The target is a DUF2147 domain-containing protein from Sphingomonas, and the binder is a nanobody; each chain is numbered sequentially from its first residue.

Target sequence: MDWKKPLFAAAALLAVAPSMAAASPLEGRWINPKHSVTVRIGACGPTMCGRVVDASPRAREKAAAGGTPNLIGTPLLTNLAAANGGWKGSVFVPDHNIRASANLKLLAPNQLKVQGCVLAGLLCRSQVWTRID

Starting binder sequence: QVQLQESGGGLVEAGGSLRLSCLGSGLTDDFPVVGWFRQAPGKEREFVASIRTSDGSTNYADSVKGRFTISRDNAKNTVYLQMSSLKPEDTAVYYCAGARDPFDYVWGQGTQVTVSS

This is the structural model for those sequences.
């Protein structure tokens, strides 16, 4: 009884895996140092953004006085794109109704350095935001 | 307690000129940067021009380069914005500001500039 065994040709499956957007370590809920504003960062088309999901009454009053009457839902961080070990984009400052350039860097999984700069980087300040989720 | 007061706004035809003034006790001494911003109805406040108090270096928004000039007179605690070749899109309330950092500004009350076509 002779069995002809077909040779299995090892087809190199070039699996075209679906392009899955990798979850960014930046995604999540972040609170500012004063604990007055919470921002949810997530995907916004080809870039990432951060929208206000919670804010203290005082933060809402200051934002309204600066021209932002509905602080909840307002995008504070926009056009965040990967750059040199962190992210670059824009930050909106509702209290003063201005937009600055933003540089973001994770110092730890739950610590986010947010640097705002105006005047082509001549005047900068950093804050460390804390992940809450 | 720095209080800033803008003046020199008004109605001008396209192609015209205006000079804005910003007066404030300590304006040229107490802030690393002094500048002008503007806000049209329904828009965010946008940067126009700035001057660094330490060395007098200037910076301009691209939309105003070559048309606007910021200057100062430290003896008078005054900062100026000379605007020329004005366009209807320059219509806004113009604010003087002293800035200590990107999150810390002292503002004037604003002066209206209206450029008619």
């Amino acid at each position: 009884m002779d069995w002809k065994k077909p040779l299995f040709a090892a087809a190199a499956l070039l699996a075209v895996a679906p392009s899955m957007a990798a979850a960014s370590p930046l995604e999540g809920r972040w609170i500012n140092p004063k604990h007055s504003v919470t921002v949810r960062i997530g995907a916004c088309g080809p870039t990432m953004c951060g929208r206000v999901v919670d804010a203290s009454p005082r933060a809402r009053e200051k934002a309204a006085a600066g021209g932002t009457p509905n602080l909840i839902g307002t995008p504070l961080l926009t056009n965040l794109a990967a750059a040199n070990g962190g992210w670059k984009g824009s930050v909106f400052v509702p209290d003063h109704n201005i937009r600055a350039s933003a540089n973001l860097k994770l110092l730890a999984p739950n610590q986010l350095k947010v640097q705002g700069c105006v005047l082509a980087g001549l005047l900068c300040r950093s804050q460390v935001w804390t992940r809450i989720d | 307690q720095v209080q800033l007061q803008e003046s020199g706004g008004g109605l001008v035809e396209a192609g015209g000129s205006l000079r804005l003034s910003c007066l404030g006790s300590g304006l040229t001494d107490d802030f690393p940067v002094v500048g002008w911003f503007r806000q049209a109805p329904g828009k965010e406040r946008e940067f126009v021009a700035s001057i660094r108090t330490s060395d007098g270096s200037t910076n301009y928004a691209d939309s105003v380069k070559g048309r606007f000039t910021i200057s100062r007179d430290n003896a008078k605690n005054t900062v100026y914005l000379q605007m020329s070749s004005l366009k209807p899109e320059d219509t806004a309330v113009y604010y003087c500001a002293g800035a200590r950092d990107p999150f810390d500004y002292v503002w004037g009350q604003g002066t209206q500039v209206t450029v008619s076509s």

Every structure and every binding effect described here was computed, and none has been measured in the laboratory.

The first step makes three mutations in the starting design: S50W in CDR2, with A99S and P102L in CDR3. The triple mutant scores below the starting design, which stays the incumbent. In the incumbent, Ser50 sits against the target's Leu119, Ala99 only grazes Leu123, and Pro102 is buried among Gly116, Val118, Leu123, Cys124 and Arg125. The model finds no placement of the mutant that it trusts, so there are no new contacts to read. Trp50 and Leu102 are both larger than what they replace, and crowding is a possible reason, but the three mutations cannot be separated.

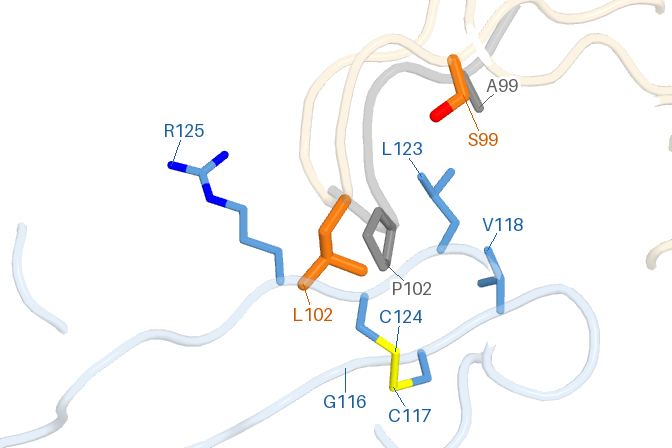
P102L and A99S in CDR3, with the new side chains in orange, the old ones in gray and the target's Gly116, Cys117, Val118, Leu123, Cys124 and Arg125 in blue. Dashes in these pictures mark polar contacts in a single prediction; the text counts only contacts that most of the models share.

The next step combines S50T in CDR2 with P102N and Y105H in CDR3. The trio is predicted to destabilize the complex, and the incumbent is kept. Before the change, Tyr105 lies against the target's His96 and Ile98, while Ser50 and Pro102 hold the positions already described. Again the model commits to no binding pose. Asn102 puts a polar side chain where Pro102 met Val118 and Leu123, which may suit that surface poorly, though any of the three could be responsible.

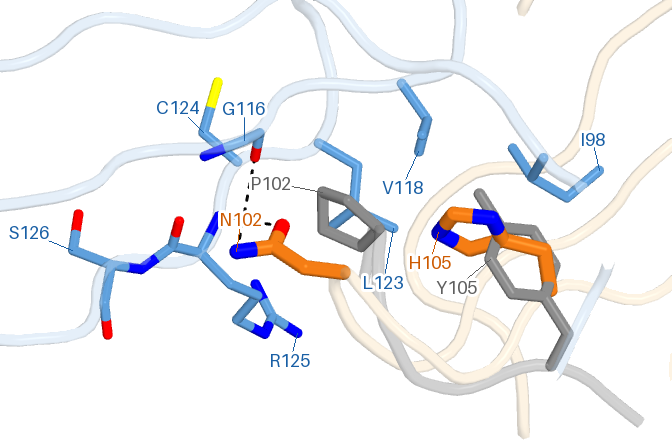
P102N and Y105H in CDR3, shown with the target's Ile98, Gly116, Val118, Leu123, Cys124, Arg125 and Ser126.

A single mutation follows in CDR3: Y105F. The modelled interaction gets stronger, and the Phe105 design becomes the incumbent. Tyr105 touches the target's His96 and Ile98; Phe105 keeps both contacts and adds Val118. The two side chains differ only by a hydroxyl group, so the likely reason is that a fully nonpolar ring is better matched to Ile98 and Val118.

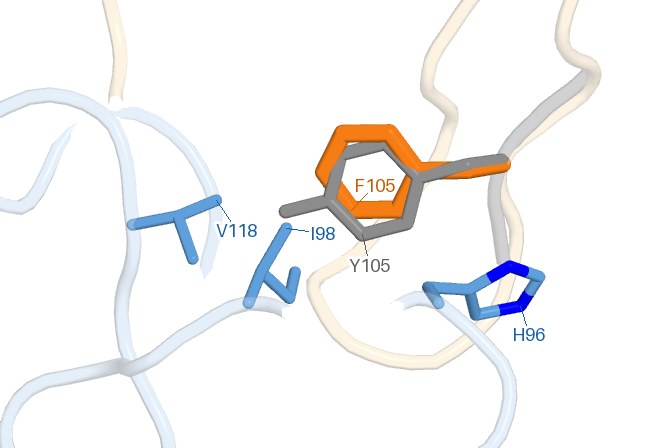
Y105F in CDR3, beside the target's His96, Ile98 and Val118.

In CDR1, the mutation is P32M. The predicted effect is strongly negative, so the incumbent stands. Pro32 makes only marginal contact with the target's Leu123, and with Met32 the model no longer gives a dependable pose. So slight a contact does not account for so large a loss, and the cause stays open.

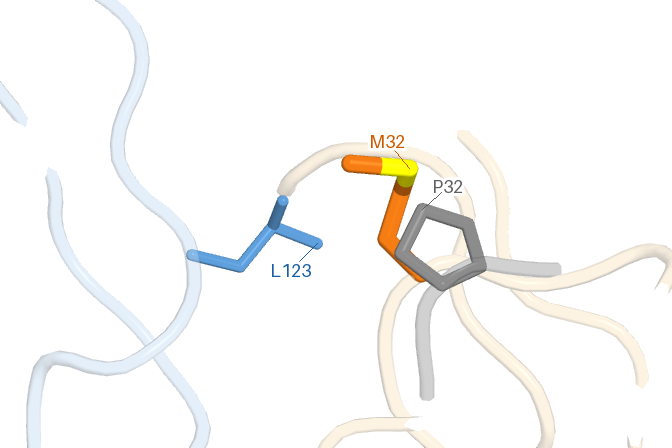
P32M in CDR1, near the target's Leu123.

Three mutations come next: S50E and R52F in CDR2, and F103Y in CDR3. Together they bring a large predicted loss, and none is carried forward. In the incumbent, Ser50 and Arg52 lightly touch the target's Leu119 and Leu122. Phe103 does more, resting on Val93 and Arg125 while its backbone hydrogen-bonds to His96. No reliable pose comes back for the mutant. Glu50 would bring a charge close to nonpolar Leu119, a plausible penalty, but the step does not isolate it.

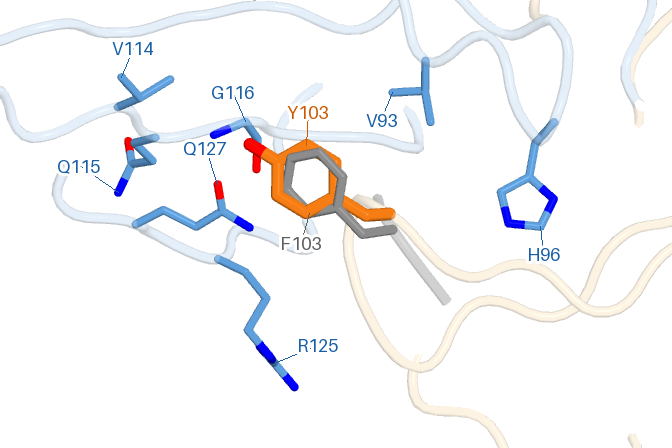
F103Y in CDR3, with the target's Val93, His96, Val114, Gln115, Gly116, Arg125 and Gln127 around it.

P102R, in CDR3, is tested alone. It scores far below the incumbent, which is retained. Pro102 is in contact with the target's Gly116, Cys117, Val118, Leu123, Cys124 and Arg125, more target residues than any other position changed so far. Arg102 leaves the model without a pose it stands behind. A long, positively charged side chain would have to fit among nonpolar neighbours and close to another positive charge, Arg125, which probably explains the loss.

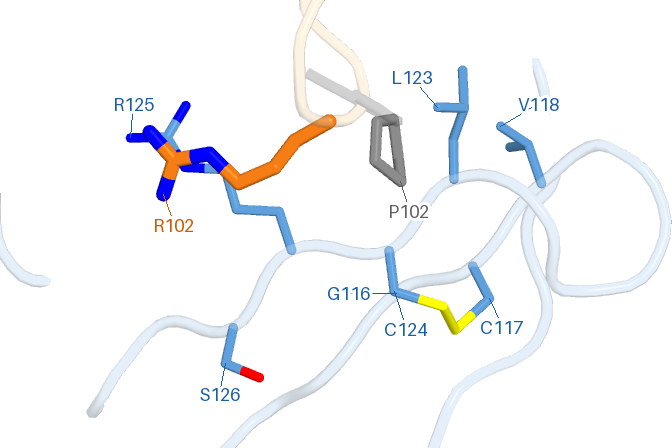
P102R in CDR3, drawn over the target's Gly116, Cys117, Val118, Leu123, Cys124, Arg125 and Ser126.

Two positions further along CDR3, the mutation is D104P. It is predicted to destabilize the complex severely, and Asp104 stays. Asp104 has only a glancing contact with the target's His96, and the Pro104 variant yields no trustworthy pose. The contacts do not explain a loss of this size.

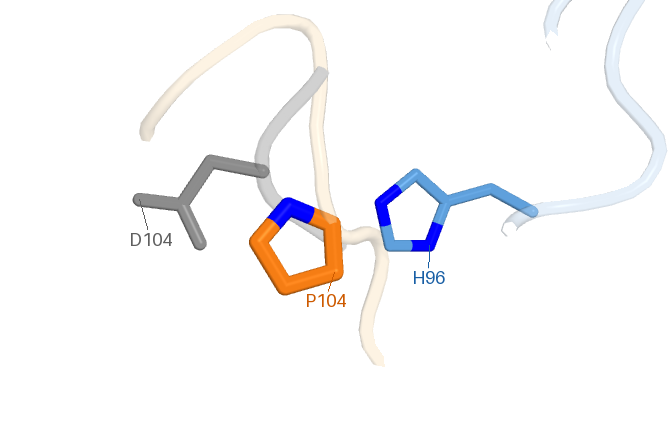
D104P in CDR3, with the target's His96.

The next set is S50V in CDR2 with R100L and P102T in CDR3. The modelled interaction gets much weaker, and the incumbent does not change. Ser50 and Arg100 lie at the margin of the interface, near the target's Leu119 and Leu123 respectively, whereas Pro102 is central to it. The model cannot place the mutant with confidence. Since Pro102 has by far the most contacts to lose, T102 is a reasonable suspect, but not a proven one.

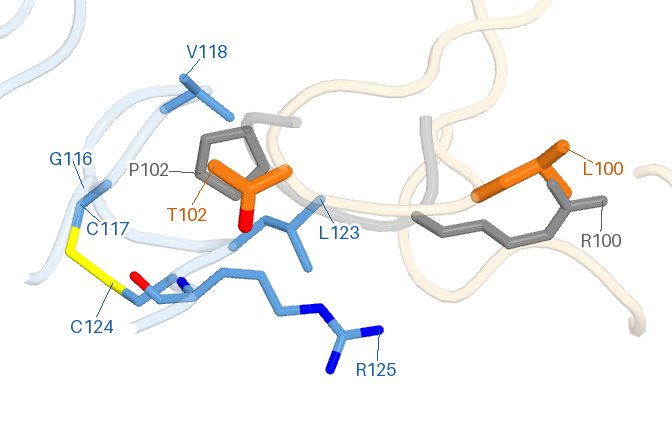
P102T and R100L in CDR3, with the target's Gly116, Cys117, Val118, Leu123, Cys124 and Arg125.

D101K, also in CDR3, is a single mutation that reverses a charge. The outcome is a large predicted loss, and Asp101 is kept. Asp101 rests against the target's Arg125 and forms a salt bridge with it. Lys101 would set positive against positive, and repulsion in place of attraction is the likely reason that no credible pose is found.

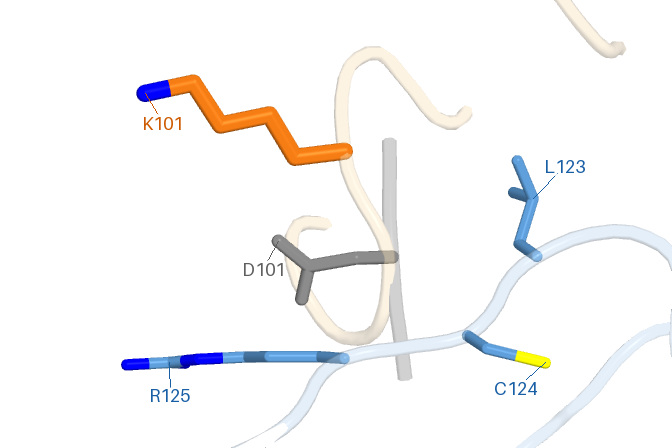
D101K in CDR3, facing the target's Leu123, Cys124 and Arg125.

Position 32 in CDR1 is changed again, this time with P32V. The variant scores below the incumbent, so Pro32 remains. Here the model does give a pose. Val32 makes firmer contact with the target's Leu123 than Pro32 did, and the backbone of Phe105 gains a hydrogen bond to His96. Elsewhere, Val33 loses its contact with Leu123, Phe37 loses Ile98, and Gln39 loses its hydrogen bond to Asn97. The local gain appears to be outweighed by those losses.

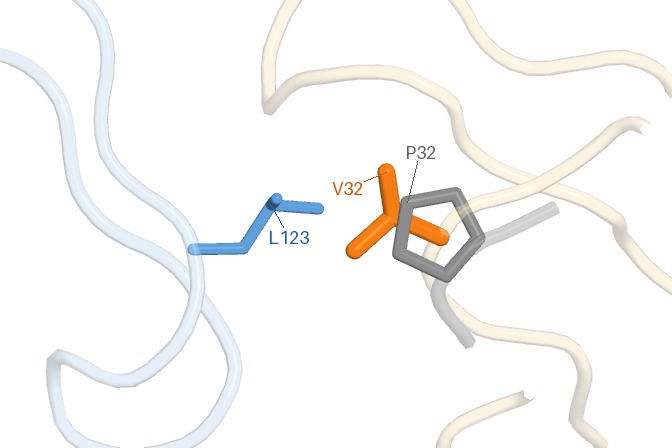
P32V in CDR1, next to the target's Leu123.

S50D in CDR2 is then joined by A99L and R100T in CDR3. The predicted effect is strongly negative, and all three are dropped. Each original residue makes only slight contact, Ser50 with the target's Leu119, Ala99 and Arg100 with Leu123. The mutant has no pose worth interpreting. Asp50, like Glu50 earlier, would place a negative charge near a leucine, but its share of the loss is unknown.

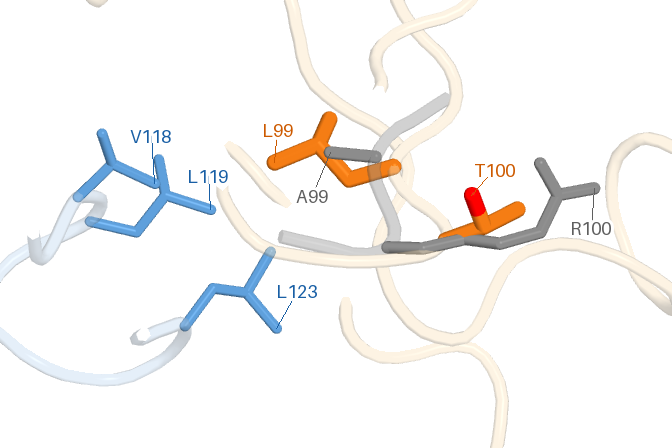
A99L and R100T in CDR3, with the target's Val118, Leu119 and Leu123.

R52P, in CDR2, is made alone. It scores level with the incumbent, and Arg52 is retained. Arg52 just reaches the target's Leu122, while Pro52 sits firmly against it. The closer nonpolar contact brings no predicted gain, and losing the arginine's charge brings no predicted loss.

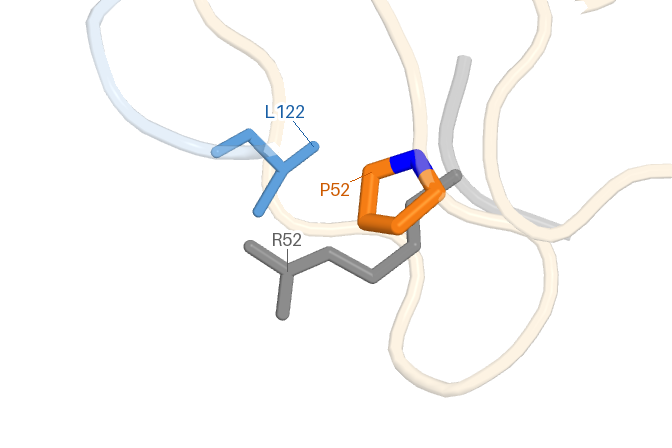
R52P in CDR2, beside the target's Leu122.

The following step combines V34I in CDR1, S57R in CDR2 and F103D in CDR3. The trio is predicted to stabilize the complex and becomes the incumbent. Phe103 had rested on the target's Val93 and Arg125. Asp103 gives up that packing, keeps the backbone hydrogen bond to His96 and forms a salt bridge with Arg125. Arg57 now reaches Leu122, which Ser57 did not, while residue 34 has no lasting target contact before or after. Phe47 and Asn59 also gain contact with Ala120, and Asn59 with Leu122, though Gln39 loses its hydrogen bond to Asn97. The new charge pairing with Arg125 is an attractive explanation, but the three mutations are never tested apart.

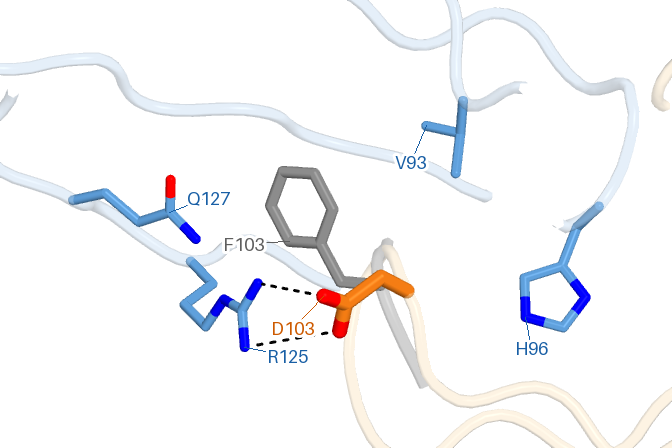
F103D in CDR3, with the target's Val93, His96, Arg125 and Gln127.

Back at position 105 in CDR3, the mutation is F105S. The modelled interaction gets far weaker, and Phe105 stays. Its ring lies on the target's His96, Ile98, Val118 and Leu119. Ser105 is small and polar and cannot fill that space, which fits the absence of any confident pose.

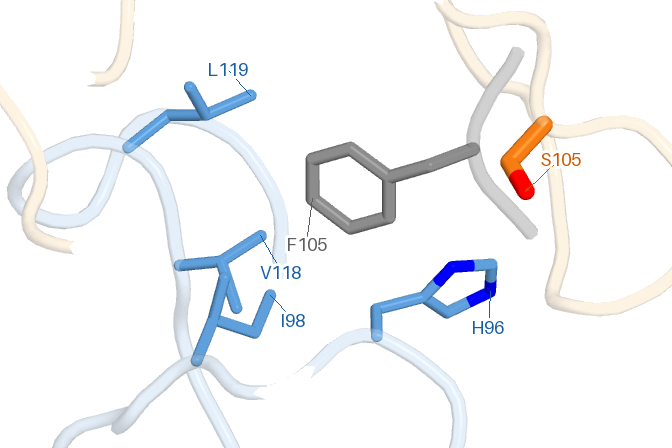
F105S in CDR3, over the target's His96, Ile98, Val118 and Leu119.

D29S changes a CDR1 residue. The prediction barely moves, and the incumbent keeps Asp29. Neither Asp29 nor Ser29 has a steady contact with the target, so a neutral result is unsurprising.

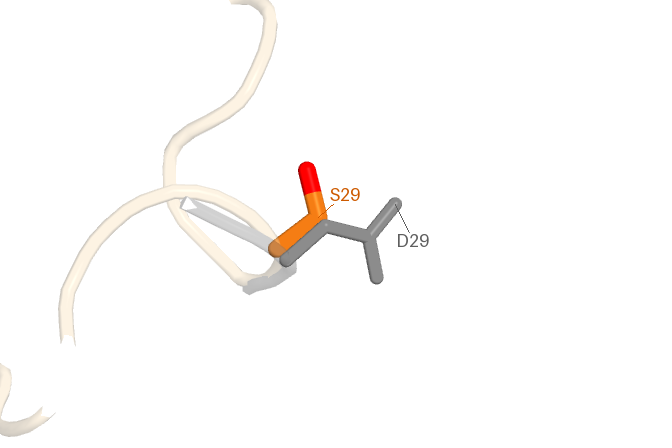
D29S in CDR1, where no target residue is close enough to be drawn.

V33G, also in CDR1, removes a side chain. This brings a predicted gain, and Gly33 enters the incumbent. Val33 had touched the target's Leu119, Leu122 and Leu123, while Gly33 only skims Leu119 and Leu123. Around it, the side chain of Arg45 gains a hydrogen bond to the backbone of His96, but its backbone pairing with Asn97 is lost, as are Glu44's contact with Phe92 and Phe105's with Leu119. More is lost than gained in this list, so the contacts do not explain the improvement.

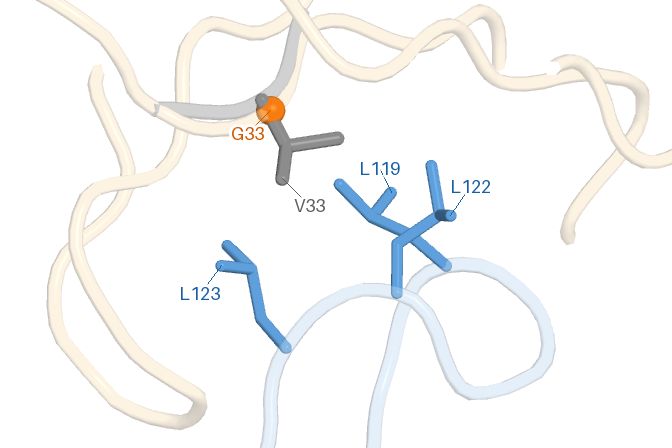
V33G in CDR1, with the target's Leu119, Leu122 and Leu123.

The same position then takes the opposite extreme in size, G33F. The variant scores about the same as the incumbent, which keeps Gly33. Phe33 contacts the target's Leu119, Leu122 and Leu123. Glu44 regains Phe92 and adds Asn97, and the Arg45 backbone pairs with Asn97 again. In exchange, the side chains of Arg45 and Ser50 lose hydrogen bonds to the backbones of His96 and Leu119, and Arg52 loses Leu122. Gains and losses seem to cancel.

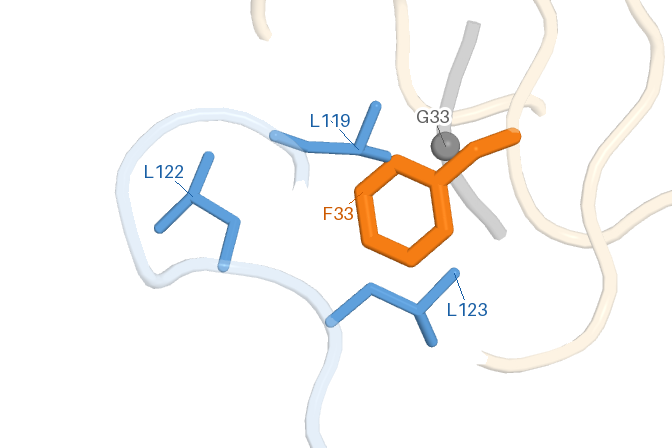
G33F in CDR1, with the target's Leu119, Leu122 and Leu123.

G33S in CDR1 is combined with D101M and F105W in CDR3. The trio scores far below the incumbent and is not adopted. This time the pose is clear: Ser33 makes only light contact, Met101 still touches the target's Arg125, and Trp105 keeps His96, Ile98 and Val118 while adding Leu119. The contacts alone therefore do not explain the drop. Met101 does lack the negative charge that Asp101 holds near Arg125, which may matter, but no mutation here is isolated.

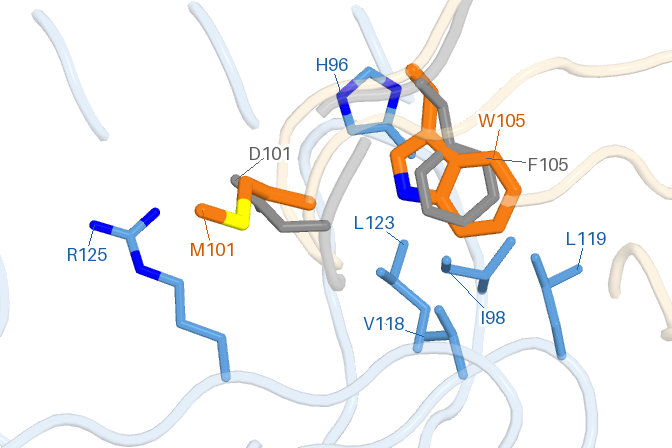
F105W and D101M in CDR3, with the target's His96, Ile98, Val118, Leu119, Leu123 and Arg125.

The best design overall is therefore the one carrying V33G, V34I, S57R, F103D and Y105F, and it is predicted to bind far better than the starting design.

Final binder sequence: QVQLQESGGGLVEAGGSLRLSCLGSGLTDDFPGIGWFRQAPGKEREFVASIRTSDGRTNYADSVKGRFTISRDNAKNTVYLQMSSLKPEDTAVYYCAGARDPDDFVWGQGTQVTVSS

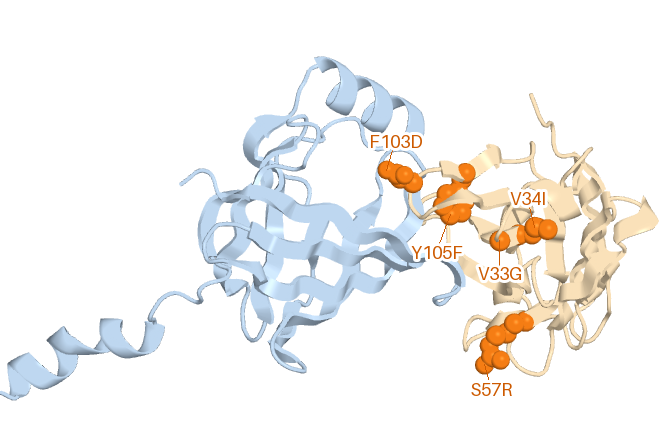
The whole final complex, with the target in pale blue, the binder in pale orange and the side chains that differ from the start as orange spheres.

What this target wants, as far as the predictions go, is a CDR3 that pairs nonpolar contact with negative charge. Position 102 favors proline, set among Gly116, Val118, Leu123, Cys124 and Arg125. Arginine there fails on its own, and leucine, asparagine and threonine appear only in combinations that lose. Position 105 favors phenylalanine against His96, Ile98 and Val118: tyrosine scores lower, serine much lower, and histidine and tryptophan are untested alone.

Arg125 favors acidic partners. Asp101 should not become lysine, and methionine there is doubtful. Asp103 belongs to a winning trio, so its own value is likely but unproven. Asp104 is worth keeping away from proline, even though its contacts do not say why.

In CDR1, Pro32 is predicted to be better than valine or methionine. At position 33, glycine scores above valine and level with phenylalanine, so neither size nor contact count is a guide there. In CDR2, Ser50 hydrogen-bonds through its side chain to the backbone of Leu119 in the final model. Its replacements all sit in losing combinations, which makes keeping it the cautious choice. Position 52 tolerates proline, and Arg57 remains promising but unisolated.

The framework also contributes: Phe37 and Phe47 offer nonpolar surface, Glu44 forms a salt bridge with Arg99, and Arg45 and Trp107 hydrogen-bond at His96. None of these was varied, so the predictions favor leaving them in place without showing that they are the best choices.